Tuning a nanobody against an archaeal lipoate-protein ligase

The starting design is a 124-residue nanobody (VHH), modelled against a largely helical patch of the lipoate-protein ligase from a Candidatus Bathyarchaeota archaeon. Every structure here is computed, and each effect on binding is a call made from how a model rates the interface, with nothing measured.

Target: MERSADYKASGGKLVRIRLTEEAGHIRSVRITGDFFLIPEESVGKLEKMLEDTPLREQEIRLLVNRFYSATQAQGAGVTPDDFVKALLATREV

Starting nanobody: QVQLVESGGGLVQPGGSLRLSCAASGFDDSVKALGWFRQDPGKEREFVAALSLVLESPAYADSVKGRFTISRDNAKNTLYLQMNNPKPEDTAVYYCARGSSLYRILFGGRGIYWGQGTQVTVSS

Co-folded model of the target and the binder:
């Protein structure tokens, strides 16, 4: 099942999610937008670590927070919560 | 076929140290995380430590943070758990685990492959 969302972060940046879901779990995900993460390659690690994760808030939030802690990523115009909400927004019709 | 074989368990005194090993074979690109769990008789398995292969970083249960260290030797396909300053409440069967996501390890869910376990007993 393909899902997508365009989410406006609290800082005004766009976070665009495209994912495929199978049996309630993320099969693949692409995270794009006009936000900026440092280090810039960090988004790919977040995409890869979310594979085979349920599309549920508690699990998504744990993994996003783990991602920030492990990579020490810093975002311009985007927060960890913004990514969580963008991912969950893909569940809206 | 993936195989996980734990070893290194035994009797240890409080304040001592013990290192558990997990020989792991048959990994492919689908394996994204490794971990350690423990279980008291009659209770559910409890998360101890995880190593994300994507982030190349560890995560620990609060109860073991600062005392236990998870590490990996790629050349030997071996996962380790270094147990420093063990306490009587650390007594359990310790299981090595691997999963297709860090989520699988952190939440102990379906799709985790387990070893047979190794007993650690911390004398009181």
């Amino acid at each position: 099942m393909e899902r997508s969302a365009d989410y406006k972060a609290s800082g005004g940046k766009l976070v665009r999610i495209r994912l495929t879901e199978e049996a309630g779990h993320i099969r693949s995900v692409r995270i794009t937008g006009d936000f900026f993460l440092i280090p810039e390659e960090s988004v790919g690690k977040l995409e890869k670590m979310l594979e085979d994760t349920p599309l549920r808030e508690q699990e998504i939030r744990l993994l996003v927070n783990r991602f920030y802690s492990a990579t020490q990523a810093q975002g311009a115009g985007v927060t960890p919560d913004d990514f969580v909400k963008a991912l969950l927004a893909t569940r809206e019709v | 076929q993936v195989q996980l074989v734990e070893s290194g368990g035994g009797l240890v005194q409080p304040g001592g140290s013990l290192r558990l090993s997990c020989a792991a074979s048959g990994f492919d690109d689908s394996v994204k995380a490794l971990g350690w769990f423990r279980q008291d008789p009659g209770k559910e398995r409890e998360f101890v430590a995880a190593l994300s292969l994507v982030l190349e970083s560890p995560a620990y249960a609060d109860s073991v943070k600062g005392r236990f260290t998870i590490s990996r030797d790629n050349a030997k396909n071996t996962l380790y758990l270094q147990m420093n300053n063990p306490k009587p409440e650390d007594t359990a069967v310790y299981y090595c685990a691997r999963g297709s996501s860090l989520y699988r390890i952190l939440f102990g869910g379906r799709g985790i492959y387990w070893g047979q376990g190794t007993q650690v007993t911390v004398s009181s």

Numbering runs sequentially along each chain, with no antibody scheme. In CDR1, binder K32 rests on target K48. In CDR2, V54 and L55 cover the helical surface around target M49. In CDR3, S100, S101 and R104 gather around target loop residue D52, while L102, Y103 and F107 lie along the helix bearing target E59, L62 and L63. Each round mutates the template, meaning the best design so far. Mutated positions are always the binder's.

1. Q: We change K to W at position 32 and S to N at 101. K32 leans on target K48, and S101 hydrogen-bonds to the backbone of target D52. Does the variant gain or lose affinity? A: It is predicted to lose a great deal, and the model cannot place it reliably. Both replacements are bulkier and may crowd the site, but their effects cannot be separated.

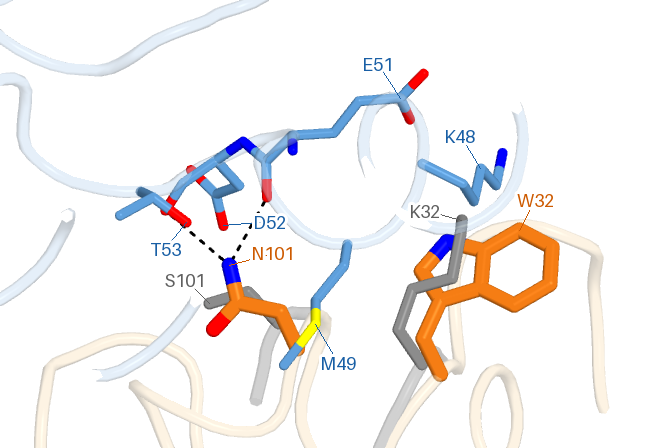
S101N and K32W near target K48, E51 and D52, with old side chains gray, new ones orange and target residues blue. The close-ups each come from a single predicted structure, whose polar contacts are dashed; the description keeps to bonds found in a majority of the models.

2. Q: Next come S to T at position 57, which grazes target A70, and Y to F at 103, which sits against target H25, T53, P54 and E59. Is this variant worse at binding than the template? A: Yes, much worse in the prediction, with no dependable pose. The tyrosine hydroxyl may matter at this partly polar spot, though threonine's extra methyl could also be responsible.

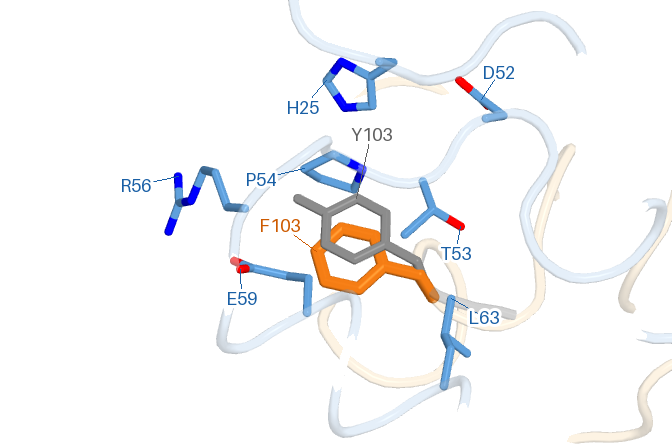
Y103F near target H25, T53, P54 and E59.

3. Q: Take Y to R at position 103 and F to P at 107, replacing one ring by target P54 and another on target E59 and L62. How does this affect recognition? A: Predicted recognition suffers badly, and no clear binding mode emerges. Two aromatic surfaces disappear at once, and proline may also bend CDR3.

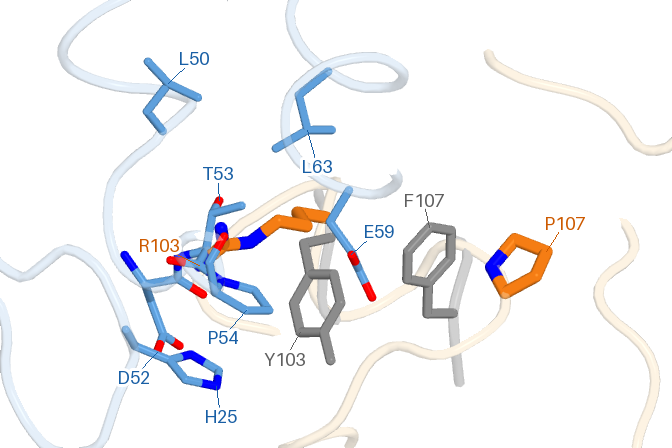
Y103R and F107P laid onto the earlier pose, near target H25, P54, E59 and L63.

4. Q: Now try L to P at position 106, which brushes target L62 and L63, and F to Y at 107, which lies on target E59 and L62. Does affinity rise or fall? A: Computed affinity falls steeply, and the placement is uncertain. Proline restricts the backbone and may distort the loop, so this says little about tyrosine alone.

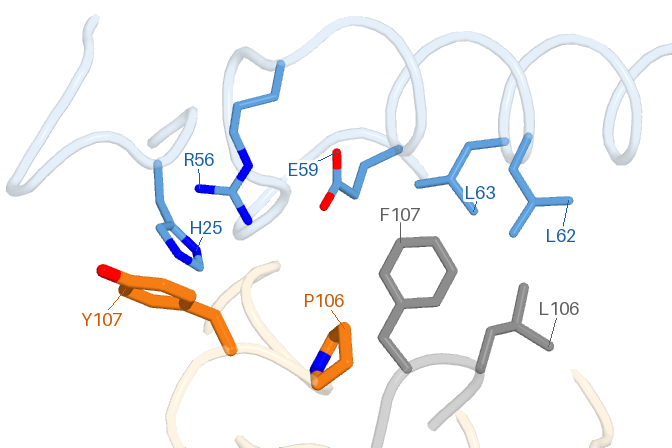
F107Y and L106P laid onto the earlier pose, near target E59, L62 and L63.

5. Q: We make A to V at position 59, just touching target R66, and F to S at 107, against target E59 and L62. Is binding worse? A: Yes, it is predicted to be worse. Binder V59 packs on target R66, but S107 holds no lasting contact, and binder Y103 leaves target H25 and T53. Serine is probably too short to reach the helix.

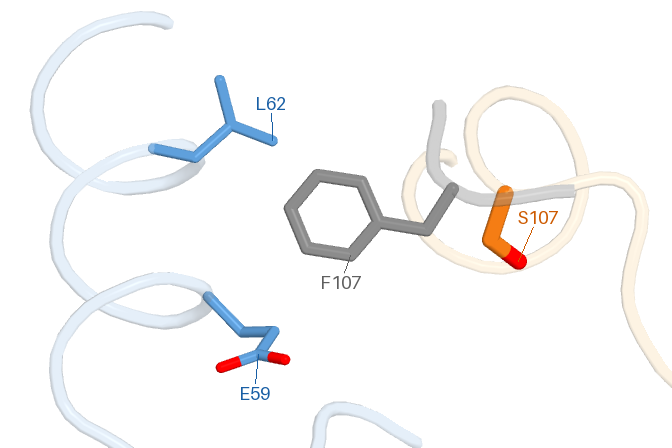
F107S beside target E59 and L62.

6. Q: Consider L to D at position 55, which covers target M49, F67 and A70, and S to P at 101, the partner of the target D52 backbone. What happens to recognition? A: It suffers greatly in the model, which settles on no trustworthy pose. Aspartate offers a charge to a greasy patch, and proline cannot donate a hydrogen bond, so either could be costly.

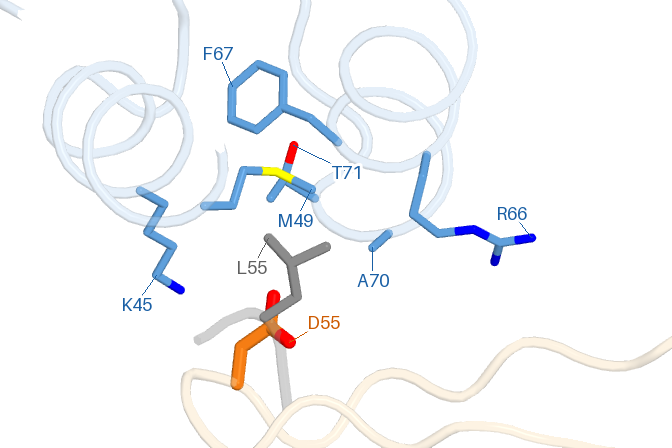
L55D laid onto the earlier pose, near target M49, F67 and A70.

7. Q: Here we change S to G at position 101, bonded to target D52, and L to K at 106, at the edge of target L62 and L63. Is affinity gained or lost? A: A large loss is predicted, with no convincing placement. Glycine removes the hydroxyl and lysine brings a charge near two leucines, both plausible penalties.

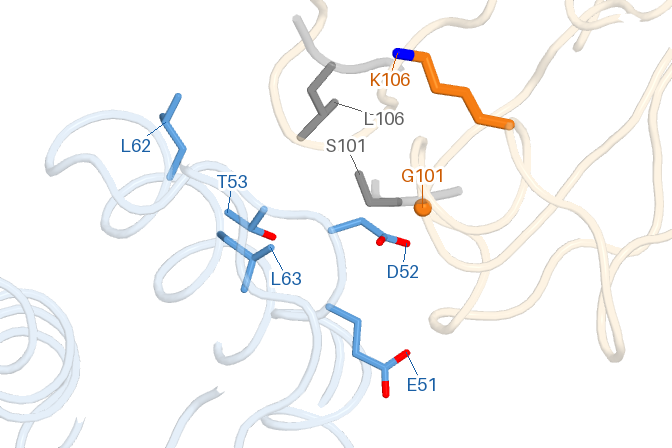
S101G and L106K near target D52, L62 and L63.

8. Q: We try V to I at position 54, resting on target K45, K48 and M49, and F to R at 107, resting on target E59 and L62. Does this variant bind worse? A: No, it is predicted to bind better, and it becomes the template. I54 keeps the same three neighbours, and R107 forms a salt bridge with target E59, although binder Y103 slips off target H25. The new charge pair is a likely contributor, but isoleucine's added bulk may help too.

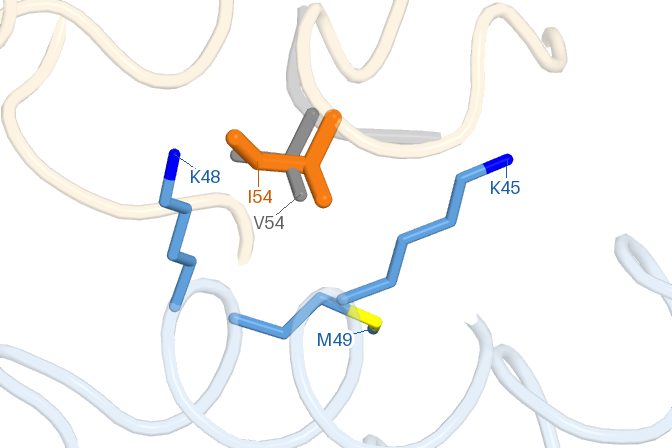
V54I against target K45, K48 and M49.

9. Q: Suppose we change S to F at position 57 and P to F at 58. In the template both hydrogen-bond to target R66, P58 through its backbone. How does recognition respond? A: Modelled recognition drops sharply. Both bonds go, F57 lands on target M49 and A70, and F58 only skims A70. The nanobody shifts, gaining a few contacts elsewhere but pulling I54 off all three partners. The rings seem to fit only by displacing it.

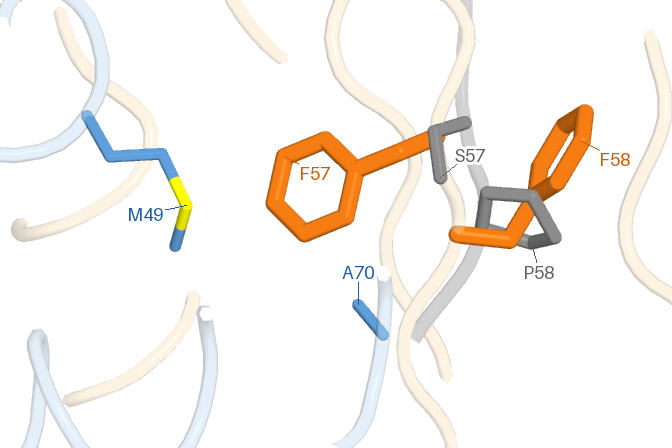
S57F and F58 from P58F near target M49 and A70, with the old binder laid onto the new pose.

10. Q: What about P to W at position 58, whose backbone binds target R66, and S to Y at 101, which binds target D52? Does affinity go up or down? A: Far down, by the prediction, and the pose is unresolved. Large aromatics probably lack room where these compact residues sit.

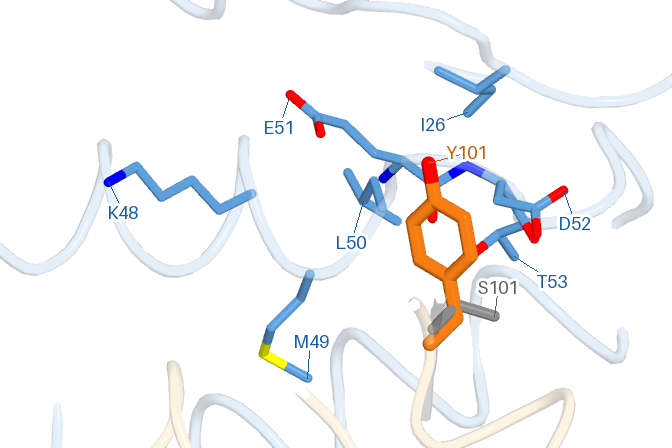
S101Y laid onto the earlier pose, near target E51, D52 and T53.

11. Q: We make L to F at position 55, on target M49, F67 and A70, and S to A at 100, which hydrogen-bonds to target D52. Is the result a worse binder? A: Yes, a far worse one as computed, lacking any reliable pose. Alanine cannot make that side-chain bond, and a rigid ring may fit the patch less well than leucine.

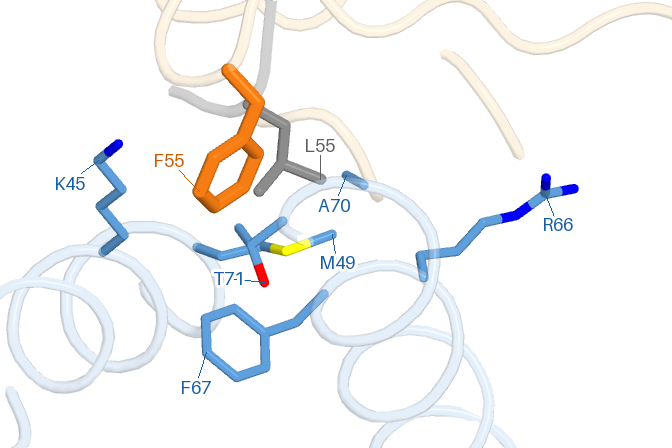
L55F near target M49, F67 and A70.

12. Q: Now we change I to V at position 54, on target K45, K48 and M49, and L to F at 102, which touched target L63 at the start. What is the effect on recognition? A: It is predicted to suffer heavily. V54 loses target M49, while F102 lies on M49 and R66. Valine reached M49 in the starting design, so the new ring may be intruding on its place.

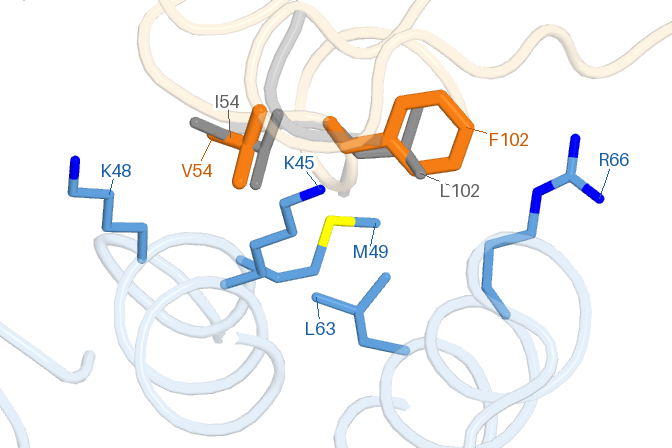
I54V and L102F among target K45, K48, M49, L63 and R66.

13. Q: Take G to D at position 108 and I to L at 112, two CDR3 residues with no regular target contact. Does the variant gain or lose affinity? A: It gains predicted affinity and becomes the template. Neither new residue holds on to the target, but binder Y103 regains target H25, and R107 packs on target Q58 and E59. Direct contacts do not explain the gain, so an effect on loop shape is only a guess.

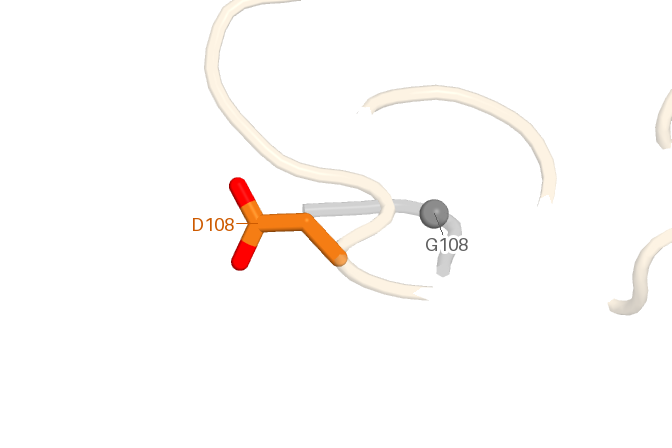
G108D, with the old binder laid onto the new pose and no target residue close enough to draw.

14. Q: We try L to I at position 55, on target M49, F67 and A70, and R to Y at 104, which salt-bridges target D52. Is binding worse than the template's? A: Yes, the prediction is worse. I55 trades target F67 for T71, and Y104 only grazes target H25 and D52. Binder S101 moves its hydrogen bond from D52 to T53, and Y103 loses H25. A looser hold on D52 is a likely cause, alongside the altered packing.

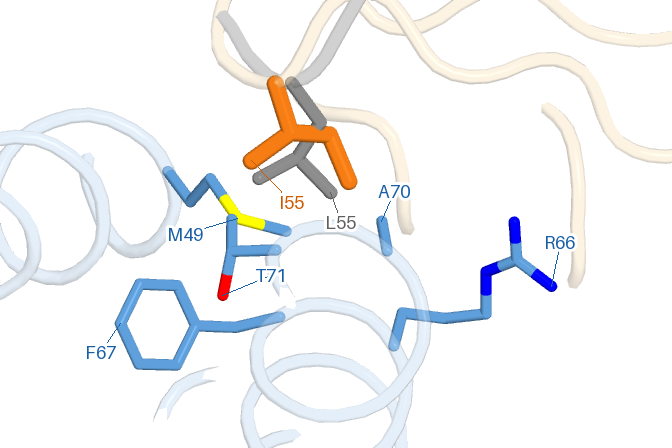
L55I near target M49, F67, A70 and T71.

15. Q: Consider I to E at position 54, against target K45, K48 and M49, and P to A at 58, now just brushing target R66. How does recognition fare? A: Very poorly in the model, which finds no credible pose. Glutamate could pair with the lysines, but the site may instead need nonpolar packing on their stems and on methionine. Losing proline may also loosen CDR2.

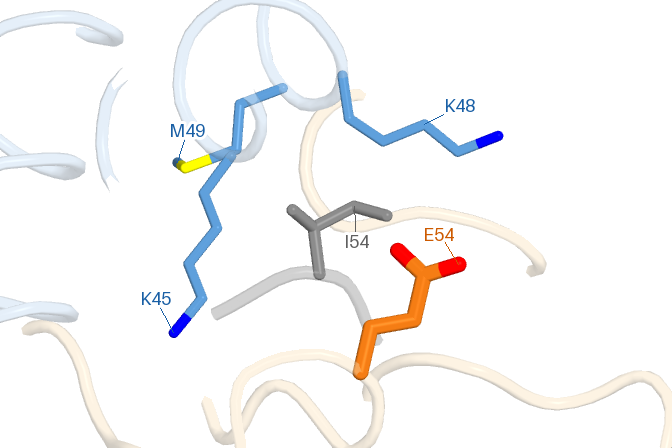
I54E near target K45, K48 and M49.

16. Q: We change I to L at position 54, on target K45, K48 and M49, and R to K at 107, which hydrogen-bonds to target Q58, salt-bridges E59 and lies on L62. Is affinity gained or lost? A: Much is lost, as predicted by the model. L54 misses K45, and K107 keeps only L62. Binder P58 regains its backbone bond to target R66, but Y103 leaves H25. Shape appears to matter, since matching size or charge does not preserve the contacts.

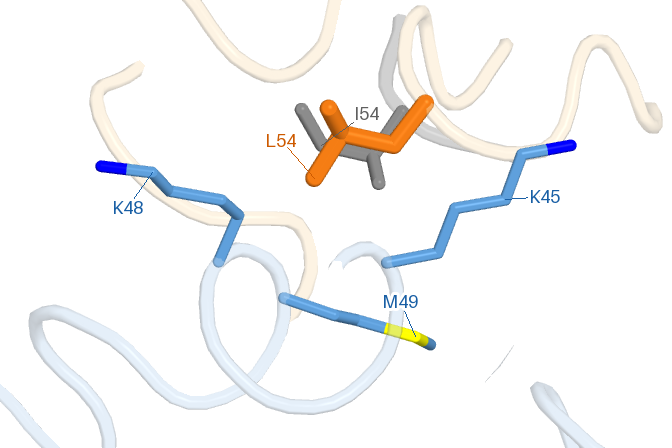
I54L beside target K45, K48 and M49.

17. Q: We pair Y to L at position 103, on target H25, P54 and E59, with R to K at 107, on target Q58, E59 and L62. Is this variant worse at binding? A: Yes, it is expected to be far worse. L103 leaves H25 and P54 to lie on T53, E59, L62 and L63, and binder L102 picks up target R66. K107 again touches only L62, suggesting that lysine cannot reproduce arginine's broad, multi-point grip.

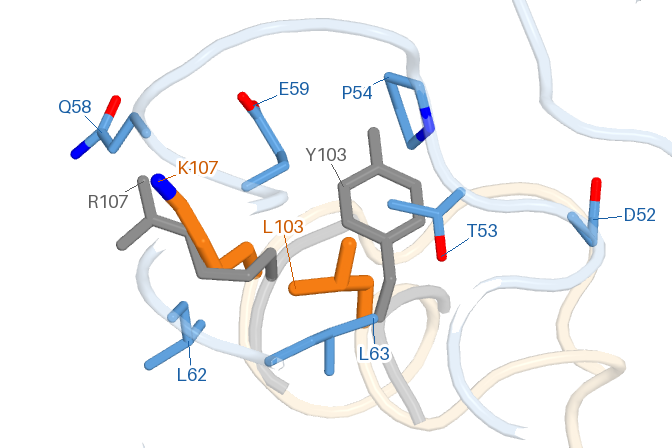
Y103L and R107K near target T53, P54, Q58, E59, L62 and L63.

The best design overall comes from round 13 and carries four mutations: V to I at position 54, F to R at 107, G to D at 108 and I to L at 112. It is predicted to bind far better than the start, with moderate confidence in the modelled interface.

Final nanobody: QVQLVESGGGLVQPGGSLRLSCAASGFDDSVKALGWFRQDPGKEREFVAALSLILESPAYADSVKGRFTISRDNAKNTLYLQMNNPKPEDTAVYYCARGSSLYRILRDGRGLYWGQGTQVTVSS

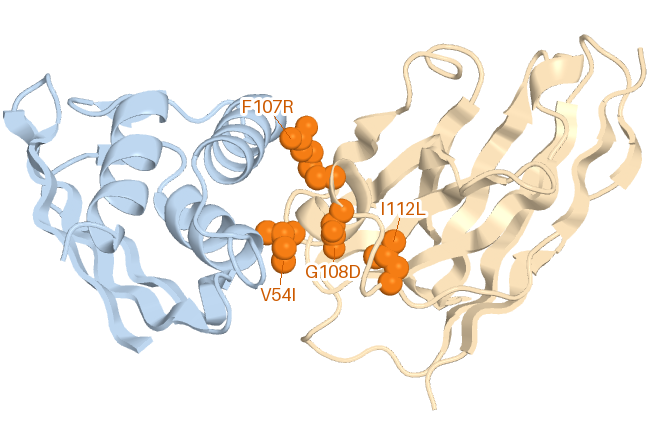
The final complex, with the target pale blue, the binder pale orange and side chains that differ from the start as orange spheres.

What does this target want? Since all mutations came in pairs, each preference is an inference. The predictions favor branched nonpolar side chains in CDR2, with I54 on target K45, K48 and M49, and L55 on M49, F67 and A70. Around target D52 they favor small hydrogen-bonding serines at binder positions 100 and 101 and a salt bridge from R104. They also favor tyrosine at 103 against target H25, P54 and E59, and arginine at 107 across Q58, E59 and L62. Binder K32 adds a salt bridge to target E51, and D108 with L112 may help indirectly.

The predictions argue against acids at 54 or 55, large rings at 55, 57, 58, 101 or 102, new prolines in CDR3, and lysine in place of R107.